The target is the DUF3572 domain-containing protein from Flavimaribacter sediminis.

Target sequence: MALCADILSWISANEEMMSRFWALSGLTPETLRDAAAQPGFAAGVFDFLANHEPTLLAYCEDRQISPQTIVNAWYSENGGPLPGANP

Starting nanobody (VHH), numbered sequentially rather than by an antibody scheme: QVQLQESGGGLVQAGGSLRLSCAASGNTSGINAMGWYRQAPGKEREFVAGILFSVVTFYADSVKGRFTISRDNAKNTVYLQMNSLKPEDTAVYYCAVSLRRGIVRWDEMDYWGQGTQVTVSS

The two are predicted to dock like this:
Amino acid sequence: MALCADILSWISANEEMMSRFWALSGLTPETLRDAAAQPGFAAGVFDFLANHEPTLLAYCEDRQISPQTIVNAWYSENGGPLPGANP
Amino acid sequence: QVQLQESGGGLVQAGGSLRLSCAASGNTSGINAMGWYRQAPGKEREFVAGILFSVVTFYADSVKGRFTISRDNAKNTVYLQMNSLKPEDTAVYYCAVSLRRGIVRWDEMDYWGQGTQVTVSS
Repeated sequence: MALCADILSWISANEEMMSRFWALSGLTPETLRDAAAQPGFAAGVFDFLANHEPTLLAYCEDRQISPQTIVNAWYSENGGPLPGANP
Repeated sequence: QVQLQESGGGLVQAGGSLRLSCAASGNTSGINAMGWYRQAPGKEREFVAGILFSVVTFYADSVKGRFTISRDNAKNTVYLQMNSLKPEDTAVYYCAVSLRRGIVRWDEMDYWGQGTQVTVSS
């Protein structure tokens, strides 16, 4: 939850990222509040970073967070790095 | 198409070290994840180590602290430094890569090398 909010804050402070977020999510500022109340919203925000390496690395650099931390968090929400295994 | 060439395998005494290399060639522009797997006779292939985005690493519990994966992006080459080797590390080691964009799972690899034998004697 806290990480999702920080990712959104980061997106909103960068015009290019914000435009890309609207284009990929299909959301608008007006629909964002309703979408944020829905199950799976946090996963979608993670996927915005997770599906594009340059975006993920830029966020990590700006926030002084290791990419390892972000990838580990994504796996926690998506069933781990291997089906039925814990590397 | 991506071609993978492993090297660096061989026979080593227990406690010793080996460094495996896997060079990728061909259409390498989409390589996002590179990993090492191994298969001992009579056993299923198992994940050993992986590197994602050139900086994020994962290890099987059995090799943590002894093995280190790294990647040279300029050469499209992944390395596996194997220290403190044990007889149970004896296996054919396979390199694999994924072209899936973003974060990947380590059972979703697209291309595989032919393997290199590592034998650890007691």

All structures and binding outcomes here were computed, and none was measured.

## Design 1: Asp107→Lys

In the starting nanobody, CDR3 residue Asp107 rested against Pro83 in a target loop. Swapping it for lysine gave a predicted verdict of roughly equivalent binding, so the start remained the reference, meaning the best design so far. The lysine could not be placed reliably, but the indifference to charge reversal suggested that the acid contributed little.

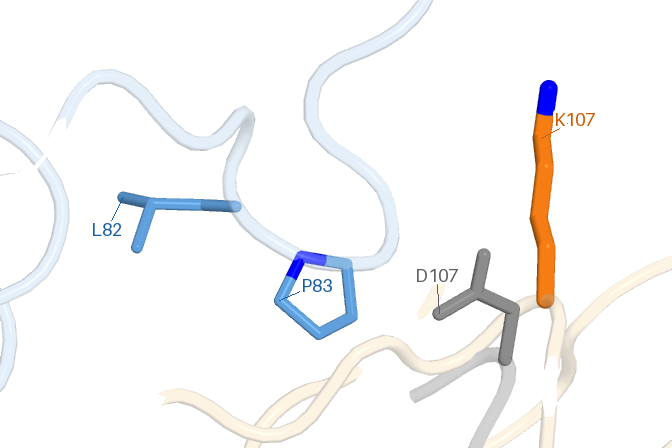
Asp107→Lys beside target Leu82 and Pro83, with the old side chain gray, the new one orange and target residues blue. Each close-up shows one of several predicted models, with close polar atoms joined by dashes; the discussion ignores those that don't recur across predictions.

## Design 2: Phe53→Thr

Phe53 in CDR2 packed against the target's helical residues Glu53, Leu56 and Val71. With threonine there, the prediction was that binding would be compromised, and the reference stood. No dependable pose emerged. A small polar side chain probably could not cover the hydrophobic surface that the ring had.

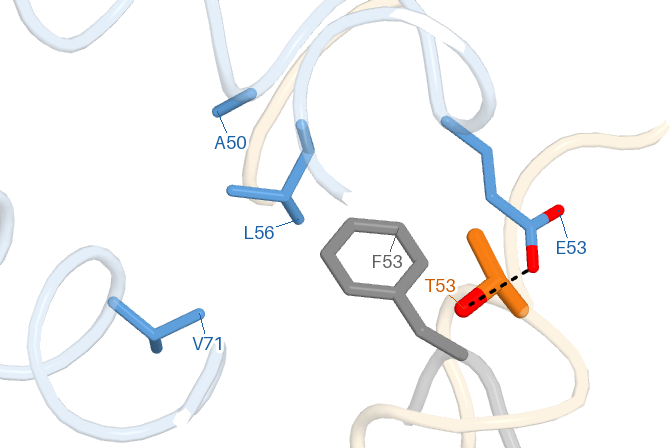
Phe53→Thr near target Ala50, Glu53, Leu56 and Val71.

## Design 3: Phe53→Val

The same ring, lying across target Glu53, Leu56 and Val71, was replaced with valine. This seemed to hurt predicted binding too, and Phe53 stayed. The pose was again uncertain. Valine is about threonine's size but nonpolar, so the shared problem was probably lost reach and surface area.

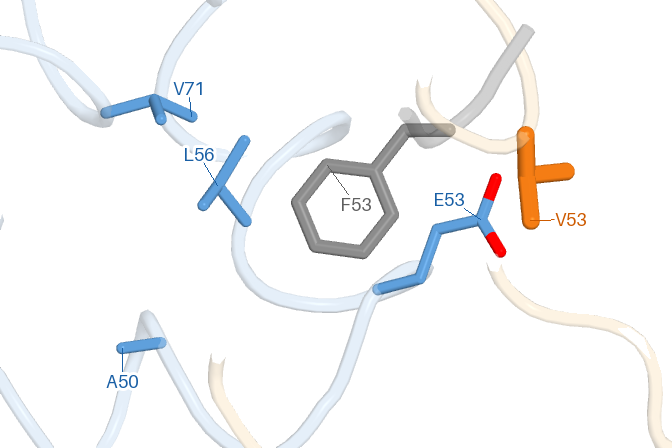
Phe53→Val laid onto the earlier design's pose, near target Ala50, Glu53, Leu56 and Val71.

## Design 4: Leu52→Gln

CDR2 residue Leu52 made a hydrophobic contact with target Val71. Glutamine here appeared to help in the prediction, and this design became the reference. Gln52 hydrogen-bonded to target Tyr75, while the binder's Phe58 picked up target Pro81. An amide able to pair with the tyrosine hydroxyl was apparently worth more than leucine's packing.

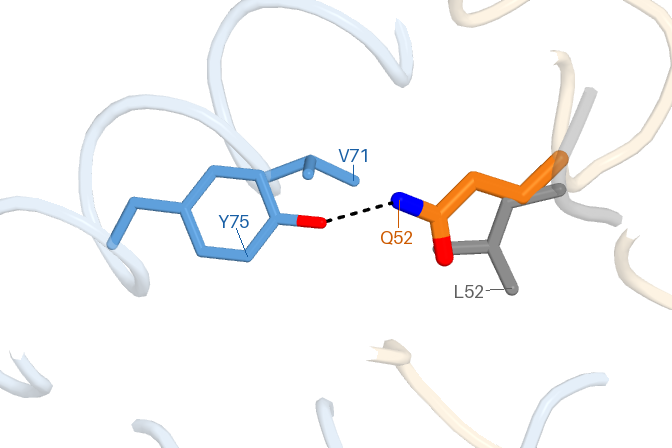
Leu52→Gln with target Val71 and Tyr75.

## Design 5: Val56→Leu/Gly102→Ser/Trp106→Tyr

Val56 in CDR2 sat against target Pro67, Gln68 and Val71. In CDR3, Gly102 grazed target Ala50 and Asn51, while Trp106 packed on target Pro81 and Leu82 and shared a backbone hydrogen bond with that proline.

The computed verdict was a severely impaired binder, which was dropped. None of the new residues had a trustworthy position. Reshaping the valine, crowding the glycine site or shrinking the tryptophan could each have been responsible.

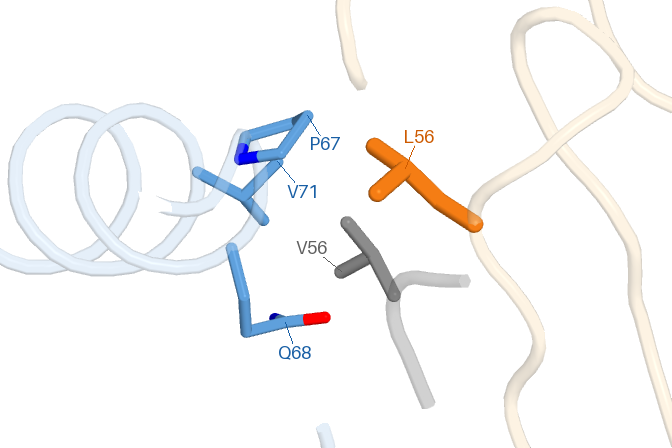
Val56→Leu, one of the three substitutions, near target Pro67, Gln68 and Val71.

## Design 6: Arg101→Gln

Arg101 in CDR3 met target Glu53 through a hydrogen bond between their backbones. With glutamine substituted, binding would probably be about the same according to the model, so the reference was unchanged. Gln101 only brushed target Asn51 and His52, without the earlier bond. The arginine's charge did not appear to be needed.

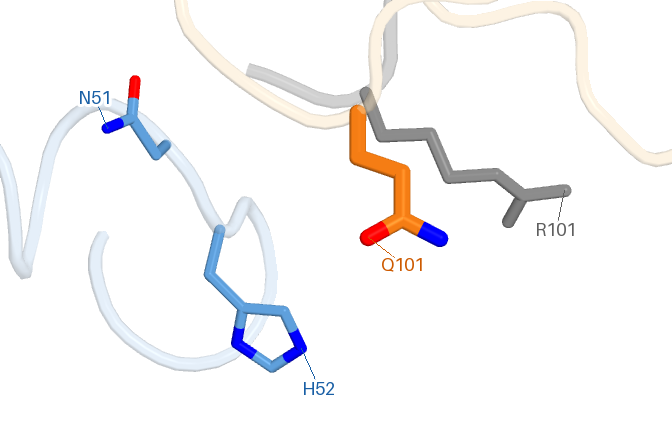
Arg101→Gln beside target Asn51 and His52.

## Design 7: Arg105→Asn

CDR3 residue Arg105 lay along target Asn78 and hydrogen-bonded to the backbone of that residue and Gly80. Asparagine seemed to harm predicted binding and was not kept. Its placement was unresolved. Although asparagine can donate hydrogen bonds, it is neutral and much shorter, and may have fallen short of those carbonyls.

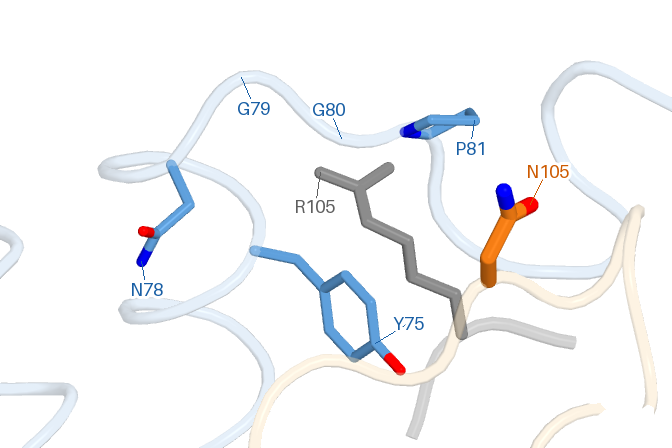
Arg105→Asn near target Tyr75, Asn78, Gly80 and Pro81.

## Design 8: Phe58→Tyr/Arg100→Gly/Ile103→Thr

Phe58 in CDR2 touched target Val71, Tyr75 and Pro81, and Arg100 in CDR3 hydrogen-bonded to target Asn51. The binder's Ile103 nestled among target Ala50, Leu56, Val71, Trp74 and Tyr75, with a backbone-to-backbone bond to Ala50.

The combination looked very damaging in the prediction, and the reference held. No convincing pose was found. Putting a hydroxyl into the hydrophobic pocket around Ile103 was a plausible cause, but it could not be separated from the other two changes.

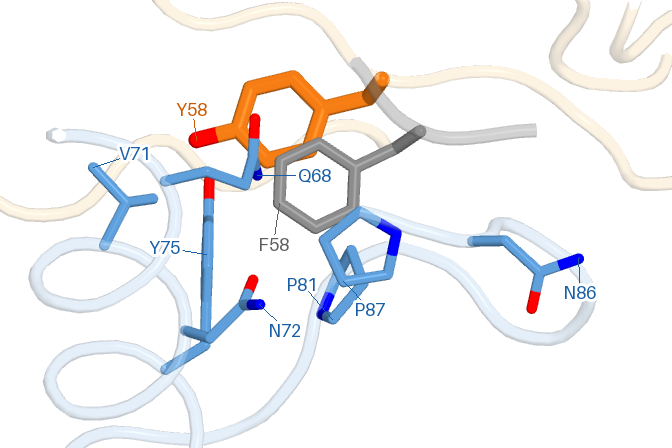
Phe58→Tyr, one of the three substitutions, with target residues including Val71, Tyr75 and Pro81.

## Design 9: Asn32→Arg/Val56→Ile/Arg105→Pro

Asn32 in CDR1 made only glancing contact with target Glu53. Val56 packed against target Pro67, Gln68 and Val71, and Arg105 bonded to the target backbone at Asn78 and Gly80.

The predicted verdict was much weaker binding, so all three were discarded. Their new contacts could not be established. Proline removes arginine's hydrogen-bond donors and constrains the loop, though the extra bulk at binder positions 32 and 56 may also have mattered.

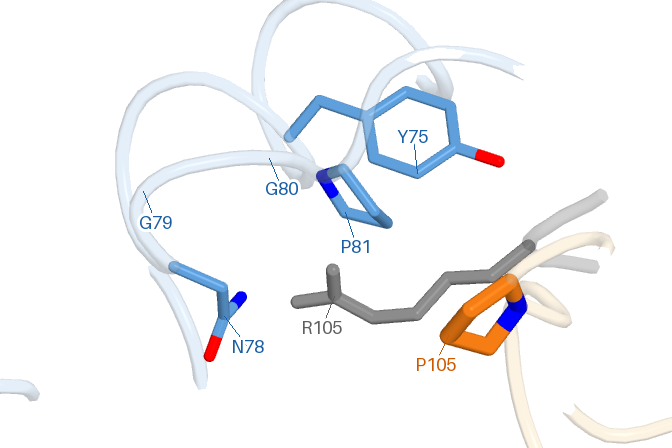
Arg105→Pro, one of the three substitutions, near target Tyr75, Asn78, Gly80 and Pro81.

## Design 10: Arg105→Leu

Here Arg105 alone was changed, giving up the side chain that reached target Asn78 and Gly80. With leucine, binding was expected to suffer, and the arginine stayed. Leu105 settled against target Trp74, but the binder's Ile103 lost its backbone bond to target Ala50 and its contact with target Leu56. Together with the asparagine result, this suggested that arginine's long polar reach helped seat CDR3.

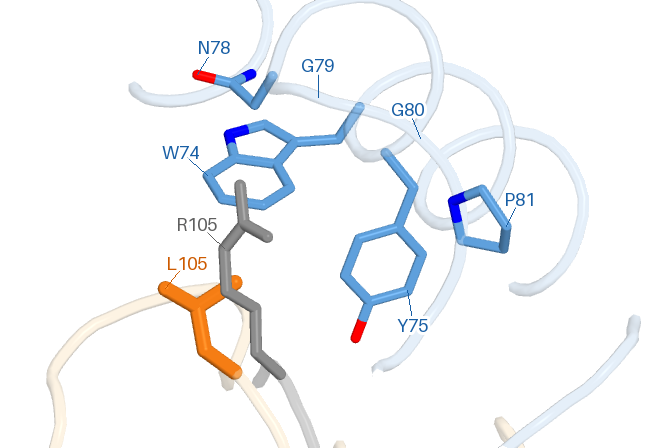
Arg105→Leu with target residues including Trp74, Asn78 and Gly80.

## Design 11: Asp107→Trp

Asp107, still resting on target Pro83, was replaced with tryptophan. This seemed not to matter for predicted binding, and the reference remained. Trp107 packed against target Leu82, Asn86 and Pro87, and framework residue Arg45 gained a backbone hydrogen bond with target Asn86. The added contacts did not explain the flat result, although this end of the target may be too mobile to reward them.

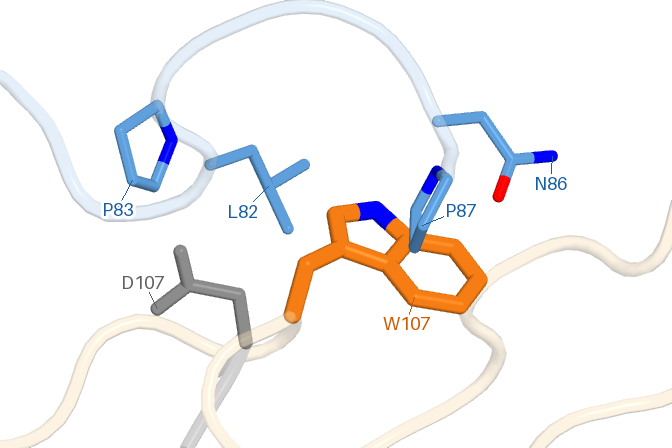
Asp107→Trp beside target Leu82, Pro83, Asn86 and Pro87.

## Design 12: Arg100→Phe/Arg101→Gln/Asp107→Lys

In the reference CDR3, Arg100 hydrogen-bonded to target Asn51, Arg101 paired backbones with target Glu53, and Asp107 touched target Pro83. Changing all three looked helpful in the prediction, and this became the new reference.

Phe100 packed on target Asn51, Gln101 kept the backbone bond, and Lys107 lay against target Leu82. The latter two substitutions had each been about neutral alone, which made the new ring a tempting explanation. Phe100 had not been tested by itself, however, so the gain belonged to the set.

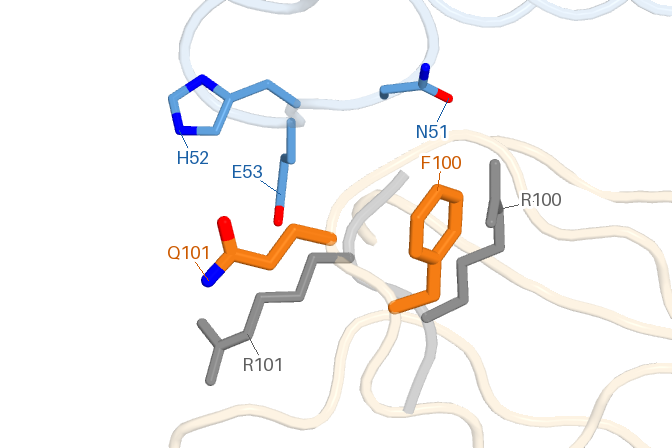
Arg100→Phe and Arg101→Gln near target Asn51, His52 and Glu53.

## Design 13: Ile103→Leu

Ile103 filled the pocket formed by target Ala50, Leu56, Val71, Trp74 and Tyr75, with its backbone bonded to Ala50. For leucine, the computed verdict was a badly impaired binder, and isoleucine was retained. The model could not settle on a pose. Since the two residues are isomers, the pocket probably selected for isoleucine's shape as well as its hydrophobicity.

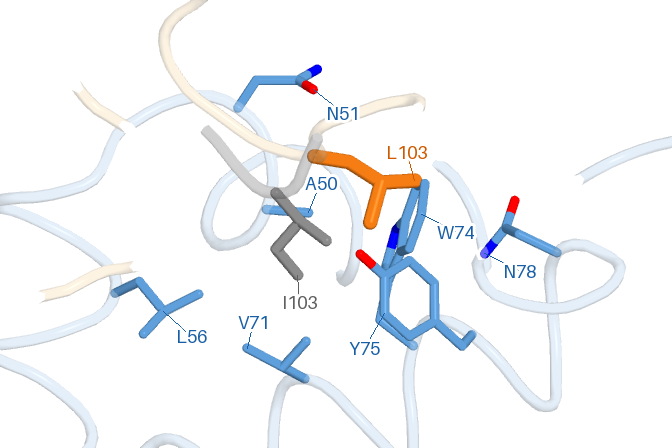
Ile103→Leu laid onto the earlier design's pose, among target residues including Ala50, Leu56, Val71, Trp74 and Tyr75.

## Design 14: Val56→Thr

Val56 was tucked against target Pro67, Gln68 and Val71. With threonine in its place, binding was predicted to be severely compromised, so the reference stood. No reliable contacts could be assigned. Threonine keeps valine's shape but trades a methyl for a hydroxyl, which may have been buried without a partner. Leucine and isoleucine had appeared here only in combinations, so the tolerance for size remained unclear.

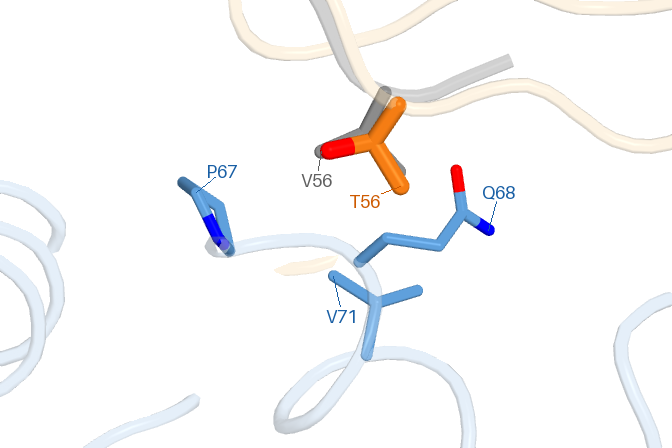
Val56→Thr near target Pro67, Gln68 and Val71.

## Design 15: Gly102→Asn

Gly102 skimmed the target stretch from Ala50 to Glu53. Asparagine seemed to hurt predicted binding greatly and was dropped. The variant had no well-defined pose. Glycine may have been needed because there was no room for a side chain, or because the loop required its backbone freedom. Either would also fit the earlier combination containing Ser102.

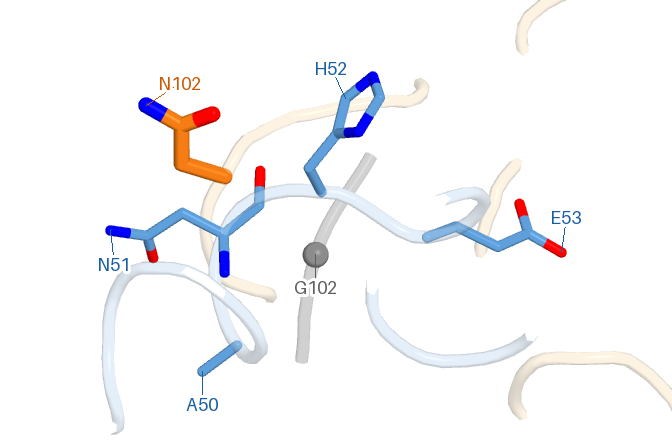
Gly102→Asn laid onto the earlier design's pose, beside target Ala50, Asn51, His52 and Glu53.

## Design 16: Phe58→Val

Phe58 now spanned target Val71, Asn72, Tyr75 and Pro81. Valine appeared to help a great deal in the prediction, and this design took over as the reference.

Val58 kept only the Tyr75 and Pro81 contacts. Elsewhere, the binder's Phe100 gained target Asn86 and Pro87, and its Arg105 gained target Trp74. Removing the bulky ring may have let the target's C-terminal loop settle against CDR3. That reading was compatible with the poor result for the combination containing the larger Tyr58.

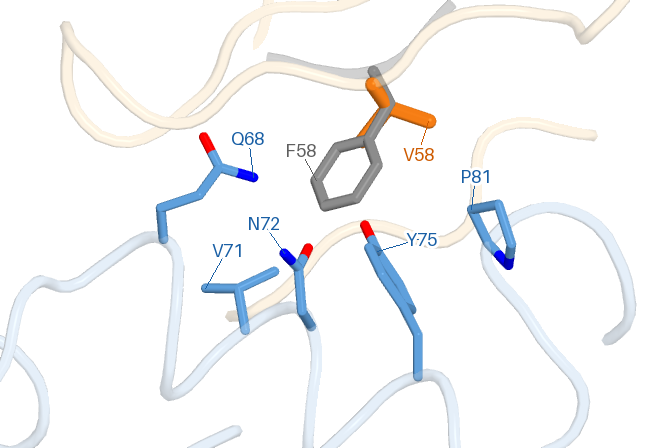
Phe58→Val with target Gln68, Val71, Asn72, Tyr75 and Pro81.

## Design 17: Thr57→Tyr/Phe100→Leu/Lys107→Ile

Thr57 in CDR2 made a backbone hydrogen bond with target Gln68. Phe100 packed against target Asn51, Asn86 and Pro87, and Lys107 paired backbones with target Leu82. The predicted verdict was a much poorer binder, leaving the reference in place.

Tyr57 preserved its bond, Ile107 packed on target Leu82 without the backbone pairing, and Leu100 had no consistent target contact. The binder's Val55 gained target Pro67, but Arg105 lost target Gly84 and Asn86. A looser hold on the C-terminal loop was a likely cause, though no single substitution could be blamed.

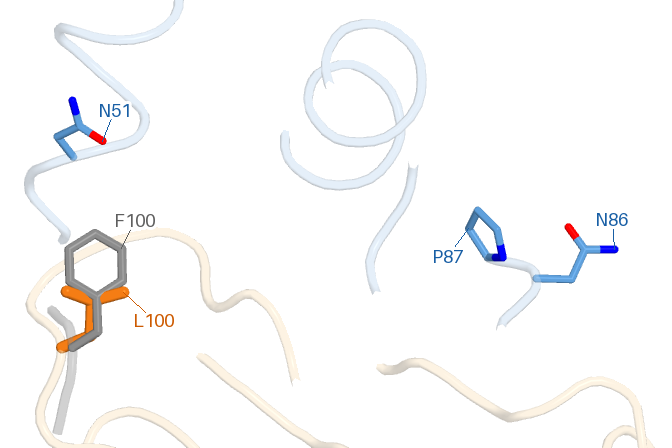
Phe100→Leu, one of the three substitutions, near target Asn51, Asn86 and Pro87.

## What the predictions favored

The best overall was design 16, carrying Leu52→Gln/Phe58→Val/Arg100→Phe/Arg101→Gln/Asp107→Lys. It had a confidently modelled interface and was predicted to bind far better than the start.

Final sequence: QVQLQESGGGLVQAGGSLRLSCAASGNTSGINAMGWYRQAPGKEREFVAGIQFSVVTVYADSVKGRFTISRDNAKNTVYLQMNSLKPEDTAVYYCAVSLFQGIVRWKEMDYWGQGTQVTVSS

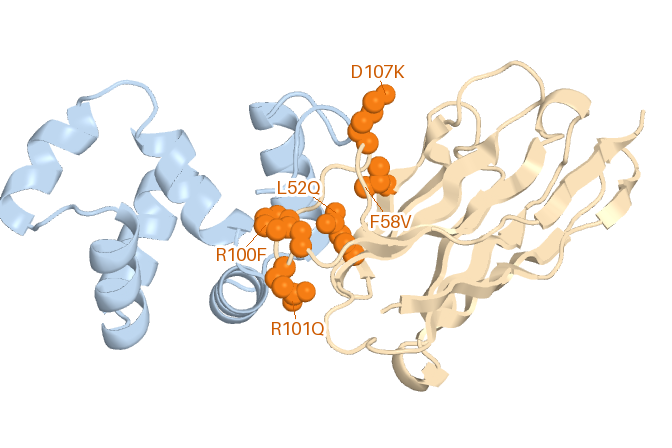
The final complex, with the target pale blue, the binder pale orange and side chains that differ from the start as orange spheres.

On the target's helices, the predictions favored closely fitted nonpolar side chains from the binder: Ile103 in the pocket lined by target Ala50, Leu56, Val71, Trp74 and Tyr75, a large ring at position 53, and Val56 against target Pro67, Gln68 and Val71. Target Tyr75 was a polar hub, hydrogen-bonding with the binder's Gln52, Val104 and Trp106. Beside it, binder position 58 did much better with compact valine than with phenylalanine.

Along the target's C-terminal loop, the best model had Trp106 on target Pro81 and the long, polar Arg105 reaching target Gly84, Ala85 and Asn86. Phe100 bridged that loop and target Asn51, although its individual value was never isolated. Binder positions 101 and 107 bonded through their backbones and tolerated the single substitutions tried.

The changes to avoid, on these predictions, were shrinking Phe53, making Val56 polar, giving Gly102 a side chain, reshaping Ile103 even to leucine, and trading Arg105 for a shorter, neutral residue.